# Reading a nanobody interface, side chain by side chain

The starting design is a 118-residue nanobody that rests all three of its binding loops, the CDRs, against a phage ABA sandwich domain-containing protein. Every structure and outcome here reflects a computer model's view of the interface, not an experiment.

Target sequence: MANLIPQIAQMLGVELGEEFKIKGYEEWFYKFDNDRVLMFKHNDDVKMPVAPVSVYVAFLALLRGECEIIKLPWKPKKGETYYTFALLGDKWVVRSSWWGGFPNEYALLDKGWVYRTCEKAQAALPAVAKEIGVEYEL

Starting nanobody: QVQLQESGGGLVQPGGSLRLSCAASGSIYDLDAIGWYRQVPGKERELVATILNIGLPSFADSARGRFTISRGNAKNTVYLQMNNLKPEDTAVYYCWSPRGSSPESQTWGQGTQVTVSS

In silico complex, binder last:
């Protein structure tokens, strides 16, 4: 019998290796590799696959149409430039950095504060700063 | 060149508390993030907590709910407050910064021993 994992991923609208969330099971991240679905978190330096039984609960619910995939926003590859917010003095500013895969970077990603271009970060900064009550400078 | 120096480690009974300090020498305004890792002998260093210069803390599951992380008023010191300590928290705790554009640019302190034992 042929390996159906790549075909299932395609039918669900994700690629192999693409990280996603499942609505209703949002504590964890999921991805397909060639042989299985993985369930993991980013708050450790090492992604840890979970026992197959626990991943099957969310996966079966997904296959039965009881929940949906949540596609994640863009995430940089290791070494890729991204834009985010940082302090300069007492003001928030846009700053570029290179993606290292560090826990602090995943915290920024979880907040939605990781941008592909400077222009996108600059466009977002005024609303973000207003929501959290900080001063900013473009 | 930035250097990190830990202090505040020691011996404590289970259920007790310790406050670790990390002092950065050099320009702390260039440090977008500071964090804490810990290491049990024979194992790899594992994340405990991080904090950004914009104040967004992040925690490993083992630390969430028991530990807090903060920057000091002068922003040259980071504190890790550890409450309800357990024997499995025994480790050498390292201050860390992902300074620079590559993994080789990470900065580590020399470590401070935390021992949780009766």
């Amino acid at each position: 019998m042929a390996n159906l994992i790549p075909q299932i991923a395609q039918m669900l609208g994700v690629e192999l290796g693409e990280e996603f969330k499942i609505k209703g099971y949002e504590e964890w991240f999921y991805k397909f590799d060639n042989d299985r679905v993985l369930m993991f978190k980013h708050n450790d330096d090492v992604k840890m696959p979970v026992a197959p039984v626990s991943v099957y609960v969310a996966f079966l619910a997904l296959l039965r149409g009881e929940c949906e995939i949540i596609k994640l926003p863009w995430k940089p590859k290791k070494g890729e430039t991204y834009y985010t917010f940082a302090l300069l003095g007492d003001k928030w500013v846009v700053r570029s950095s290179w993606w290292g895969g560090f826990p602090n970077e995943y915290a920024l990603l979880d907040k939605g504060w990781v941008y592909r271009t400077c222009e996108k970060a600059q466009a977002a900064l005024p609303a973000v700063a207003k929501e959290i009550g900080v001063e900013y400078e473009l | 060149q930035v250097q990190l120096q830990e202090s505040g480690g020691g011996l404590v009974q289970p259920g007790g508390s310790l406050r670790l300090s990390c002092a950065a020498s050099g320009s702390i305004y260039d440090l977008d993030a500071i964090g804490w890792y810990r290491q049990v002998p024979g194992k790899e260093r594992e994340l405990v907590a991080t904090i950004l210069n914009i104040g967004l803390p992040s925690f490993a599951d083992s630390a969430r709910g028991r530990f807090t992380i903060s920057r000091g008023n002068a922003k040259n010191t980071v504190y890790l407050q550890m409450n309800n300590l357990k024997p499995e928290d025994t480790a050498v705790y390292y201050c860390w910064s992902p300074r620079g554009s590559s993994p080789e640019s990470q900065t580590w302190g020399q470590g401070t021993q935390v021992t949780v034992s009766s």

Numbering is sequential along each chain, with no antibody scheme. In CDR1, Asp32 forms a salt bridge with target Arg95. CDR2 lays Leu52, Ile54 and Leu56 on a largely hydrophobic surface that includes target Trp92, Leu108 and Trp113. From CDR3, Trp96, Pro98 and Gln106 gather around target Phe102. Each variant is compared with its parent, the best design so far.

## 1. Ser101Met

Q: Binder Ser101, in CDR3, lies against target Trp98. What happens to binding if we go with Ser101Met?

A: Very little; predicted binding is roughly unchanged, and the parent stays. Methionine only grazes Trp98, so its extra length seems to go unused.

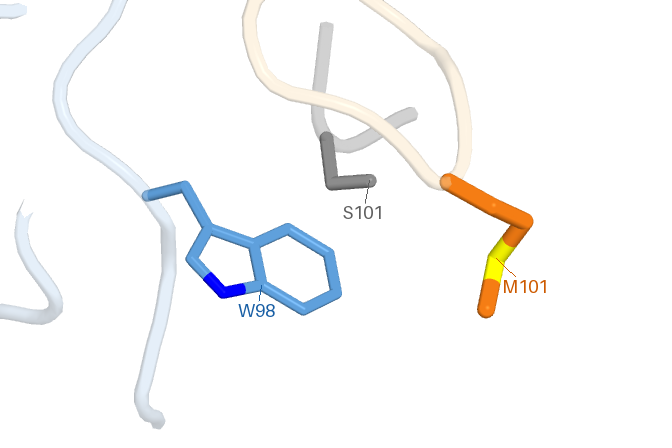
Ser101Met beside target Trp98, with the old side chain gray, the new one orange and the target blue. Dashes in these pictures mark polar contacts in a single prediction; the discussion ignores those that don't recur across predictions.

## 2. Asn53Phe

Q: Binder Asn53, in CDR2, hydrogen-bonds to the backbone of target Leu87. Which way does affinity move with Asn53Phe?

A: Downward, in the prediction, and no reliable pose emerges. Phenylalanine's side chain cannot make that hydrogen bond, a plausible reason for the loss.

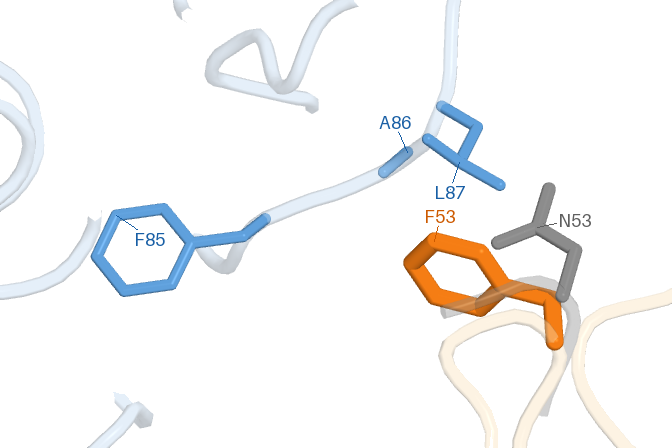
Asn53Phe with target Phe85, Ala86 and Leu87.

## 3. Ile54Val/Trp96Leu

Q: Binder Ile54 nestles against target Ala86, Trp92 and Trp113, while binder Trp96 meets target Phe102. Does Ile54Val/Trp96Leu hold on as well as the parent?

A: No, it is predicted to hold on less well, and its placement is uncertain. Both replacements shrink hydrophobic side chains and may leave gaps, but their effects cannot be separated.

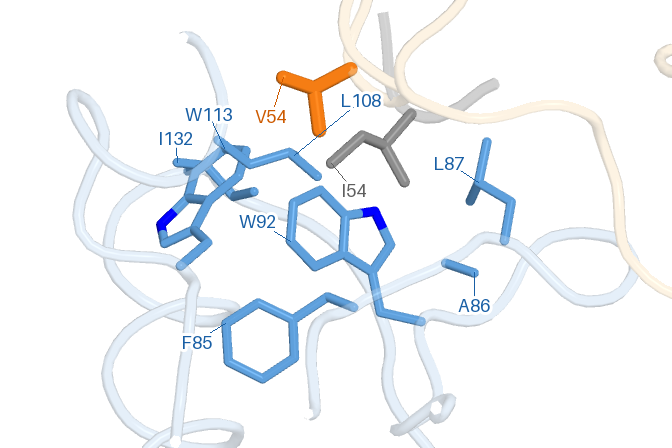
Ile54Val among target residues including Ala86, Trp92 and Trp113.

## 4. Asp32Glu/Asn53Ile

Q: Binder Asp32 pairs with target Arg95, and binder Asn53 bonds to the backbone of target Leu87. Does Asp32Glu/Asn53Ile improve complementarity?

A: No, modelled binding worsens, with no trustworthy pose to inspect. Glutamate keeps the charge but reaches farther, and isoleucine lacks the amide, so either could upset a polar contact.

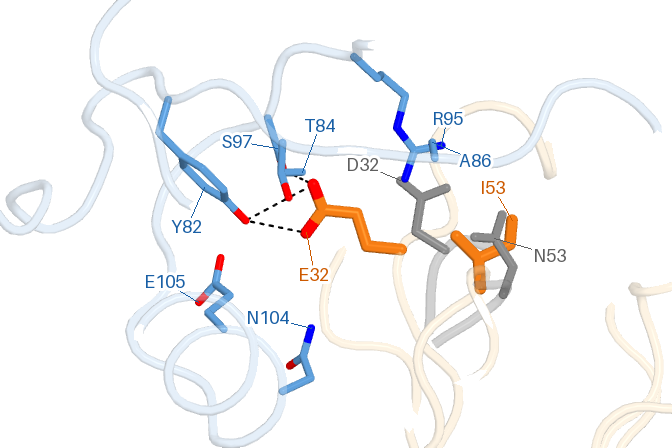
Asp32Glu/Asn53Ile with target residues including Ala86, Arg95 and Ser97.

## 5. Leu52Trp

Q: Binder Leu52, in CDR2, rests on Asn104 and Leu108 of a target helix. Should we expect Leu52Trp to boost binding?

A: No, expect a decline. The model cannot place this variant with confidence, though tryptophan may simply be too bulky for the space leucine fills.

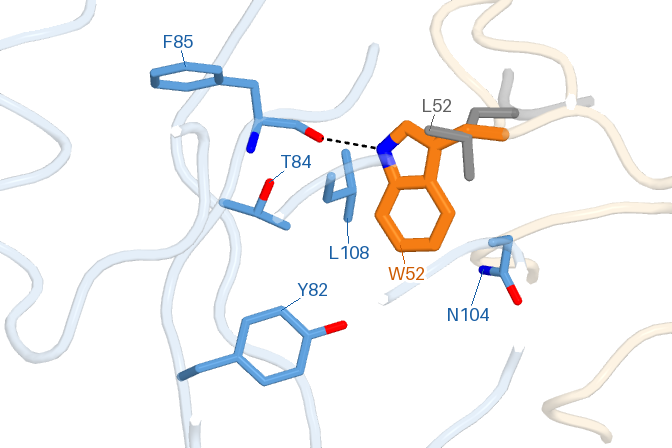
Leu52Trp with target residues including Tyr82, Asn104 and Leu108.

## 6. Glu104Pro

Q: Binder Glu104, in CDR3, has no lasting contact with the target. What happens to binding with Glu104Pro?

A: Predicted binding improves greatly, and this variant becomes the parent. The pose shifts, and proline settles against target Gly79, Trp98, Trp99, Gly100 and Phe102. The backbone of binder Gly100 gains hydrogen bonds to target Ser97 and the backbone of target Trp98. Binder Pro98 reaches target Asn104, while binder Leu56 leaves target Leu108.

A compact, nonpolar ring probably suits this aromatic patch better than a charged side chain, and it may also stiffen the loop.

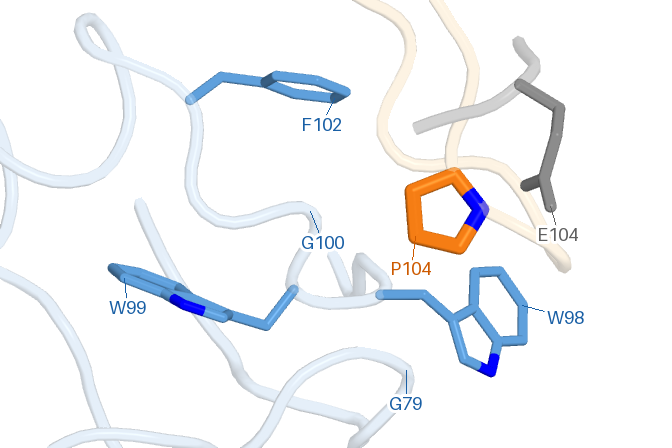
Glu104Pro with target Gly79, Trp98, Trp99, Gly100 and Phe102, the old binder overlaid on the new pose.

## 7. Leu56Phe/Pro98Lys

Q: Binder Leu56 touches target Ala107 and Lys111, and binder Pro98 touches target Phe102 and Asn104. Which direction does affinity take with Leu56Phe/Pro98Lys?

A: Upward, as computed, and both replacements are carried forward. Phe56 fits against target Trp92, Lys111, Trp113 and Ile132. Lys98 keeps proline's partners, forms a salt bridge with target Glu105, and hydrogen-bonds to target Ser97 and the backbone of target Trp98.

Elsewhere, binder Tyr29 meets target Leu87, binder Asp32 bonds to target Ser97, and binder Asn53 moves its packing from target Leu87 to Ala86. Binder Gly100 loses its backbone bonds. Fuller aromatic packing, the new charge pair or both could explain the gain.

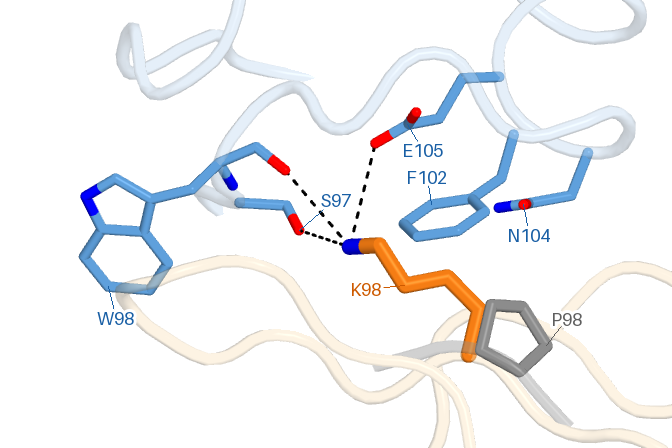
Pro98Lys with target Ser97, Trp98, Phe102, Asn104 and Glu105.

## 8. Ser101Met

Q: In the current parent, binder Ser101 only brushes target Trp98. Does the Ser101Met variant hold on as well as before?

A: Yes, about as well by prediction, and serine stays. Methionine finds no consistent partner, which probably explains why it matters so little.

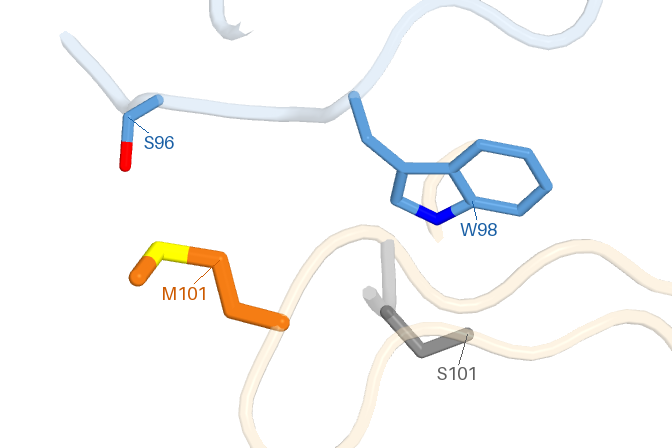
Ser101Met with target Ser96 and Trp98.

## 9. Leu52Asp

Q: Binder Leu52 still sits on target Asn104 and Leu108. Does Leu52Asp improve the fit?

A: No, computed binding worsens. Aspartate hardly reaches Leu108, binder Phe56 loses target Ile132, and binder Lys98 loses its packing on target Asn104. With tryptophan also unfavorable, the site appears to prefer a medium-sized hydrophobic residue.

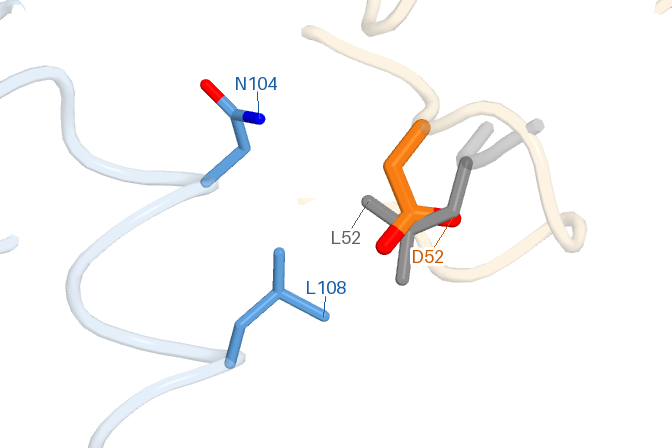
Leu52Asp with target Asn104 and Leu108.

## 10. Gly100Pro

Q: Binder Gly100, in CDR3, skims target Ser97 and Trp98. Should we expect a boost from Gly100Pro?

A: Yes, a boost is predicted, and this becomes the parent. Proline makes only faint contact with target Ser96, Ser97 and Trp98, so contacts do not explain the gain. Replacing flexible glycine may help hold the loop in its bound shape.

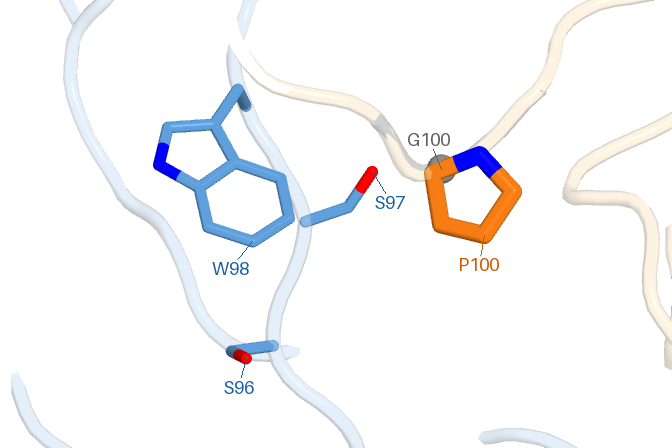
Gly100Pro with target Ser96, Ser97 and Trp98.

## 11. Asn53Leu/Ser102Arg

Q: Binder Asn53 touches target Ala86 and bonds to the backbone of target Leu87, while Ser102 in CDR3 leans on target Trp98. What happens if we go with Asn53Leu/Ser102Arg?

A: Predicted binding gets much weaker. Arginine keeps the Trp98 contact, but leucine loses the hydrogen bond and scarcely meets Leu87. Binder Ile54 slips off target Phe85, and binder Trp96 and Lys98 off target Asn104, though Lys98 gains packing on target Glu105. The missing bond is a suspect, but either replacement could contribute.

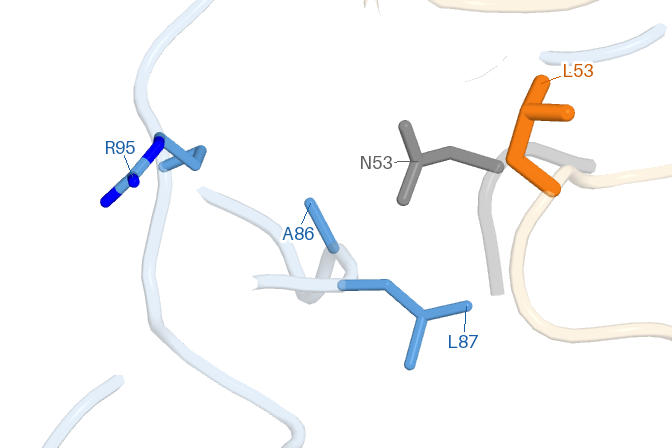
Asn53Leu with target Ala86, Leu87 and Arg95.

## 12. Tyr29Arg/Pro100Val

Q: Binder Tyr29, in CDR1, lies on target Leu87, and binder Pro100 lightly touches target Ser96, Ser97 and Trp98. Where does affinity move with Tyr29Arg/Pro100Val?

A: Sharply downward, the model predicts. Arg29 trades the Leu87 packing for a backbone hydrogen bond to target Arg95, and valine rests on target Trp98. Binder Ile54 loses target Phe85, and binder Asp32 comes close to the similarly charged target Glu105. Lost packing, repulsion or a looser loop might be responsible, and neither replacement can be singled out.

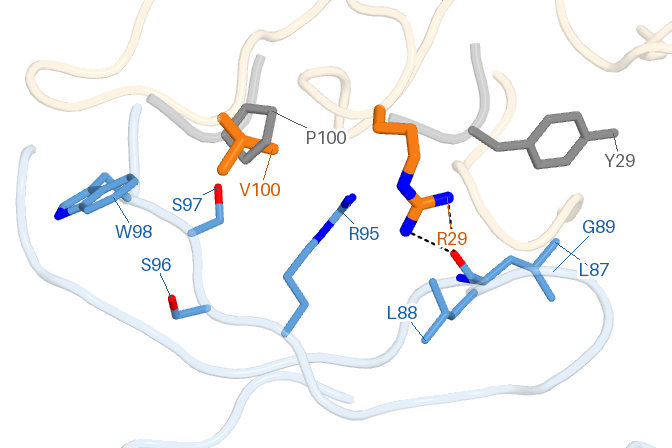
Tyr29Arg/Pro100Val with target residues including Leu87, Arg95 and Trp98, the old binder overlaid on the new pose.

## 13. Asn53Leu

Q: The parent's Asn53 contacts target Ala86 and bonds to the backbone of target Leu87. With Asn53Leu alone, does the nanobody hold on as well?

A: No, its predicted grip weakens. Leucine just grazes Leu87, and binder Lys98 shifts its packing from target Asn104 to Glu105. Every variant with a hydrophobic residue here has fared worse, suggesting that the hydrogen bond matters. The steeper fall in variant 11 hints that Ser102Arg adds a cost in that pairing.

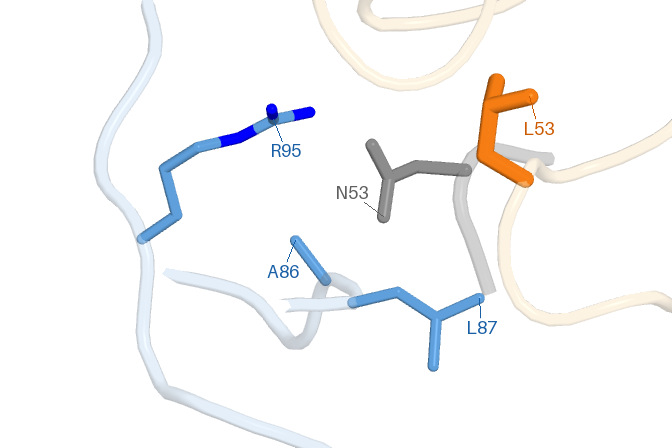
Asn53Leu beside target Ala86, Leu87 and Arg95.

## 14. Ser101Arg

Q: Binder Ser101 makes glancing contact with target Trp98. Does Ser101Arg improve complementarity?

A: No, modelled binding is essentially unchanged, and the parent stays. Arginine can stack on tryptophan, but here it barely engages the residue, suggesting that this position lies at the fringe of the interface.

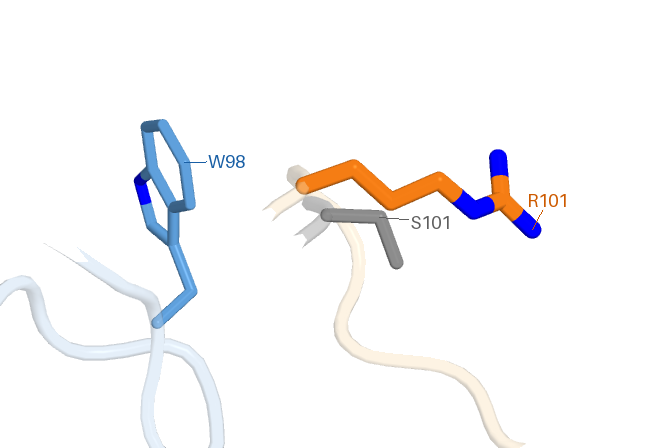
Ser101Arg beside target Trp98.

## 15. Asp32Phe

Q: Binder Asp32 has a salt bridge to target Arg95 and a hydrogen bond to target Ser97. Should we expect Asp32Phe to boost binding?

A: No, expect a steep decline. No dependable pose emerges, but phenylalanine can supply neither interaction and is probably a poor match for this polar spot.

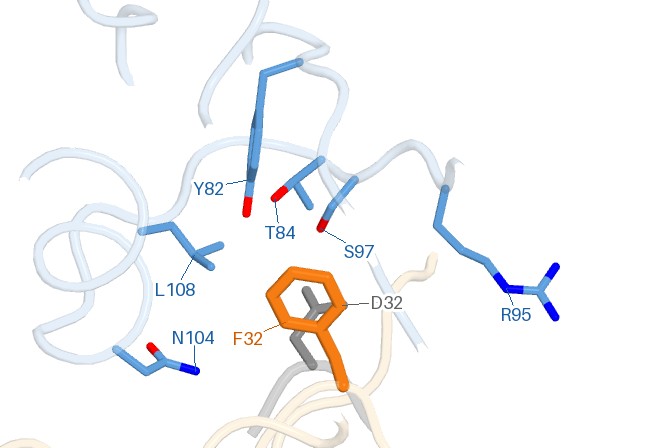
Asp32Phe with target residues including Arg95, Ser97 and Asn104.

## What this target wants

The best design is variant 10, which carries Leu56Phe/Pro98Lys/Gly100Pro/Glu104Pro. It is predicted to bind far better than the start, with a confidently modelled interface.

Final nanobody: QVQLQESGGGLVQPGGSLRLSCAASGSIYDLDAIGWYRQVPGKERELVATILNIGFPSFADSARGRFTISRGNAKNTVYLQMNNLKPEDTAVYYCWSKRPSSPPSQTWGQGTQVTVSS

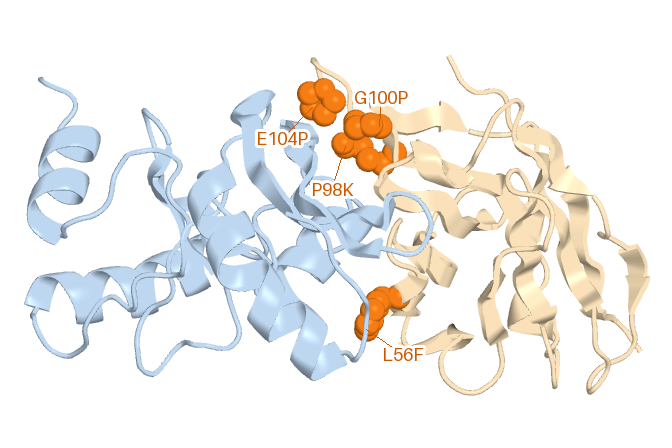
The final complex, with the target pale blue, the binder pale orange and the side chains that differ from the start as orange spheres.

The predictions favor keeping two small polar anchors on the binder: Asp32 for target Arg95 and Ser97, and Asn53 for the backbone of target Leu87. Around Asn53, they favor hydrophobic CDR2 side chains, with a medium-sized Leu52 against the target helix and Ile54 and Phe56 against target Trp92 and Trp113.

In CDR3, the clearest predicted gain comes from Pro104 on the target's aromatic patch around Trp98 and Trp99, with further help from binder Pro100. Binder Trp96 covers target Phe102, and binder Lys98 pairs with target Glu105, although the benefit of Lys98 is seen only together with Phe56.

The predictions argue against hydrophobic replacements for the polar anchors, a very bulky or acidic residue at binder position 52, and the pairs Ile54Val/Trp96Leu and Tyr29Arg/Pro100Val. At binder position 101, the longer side chains tried offer no predicted advantage over serine.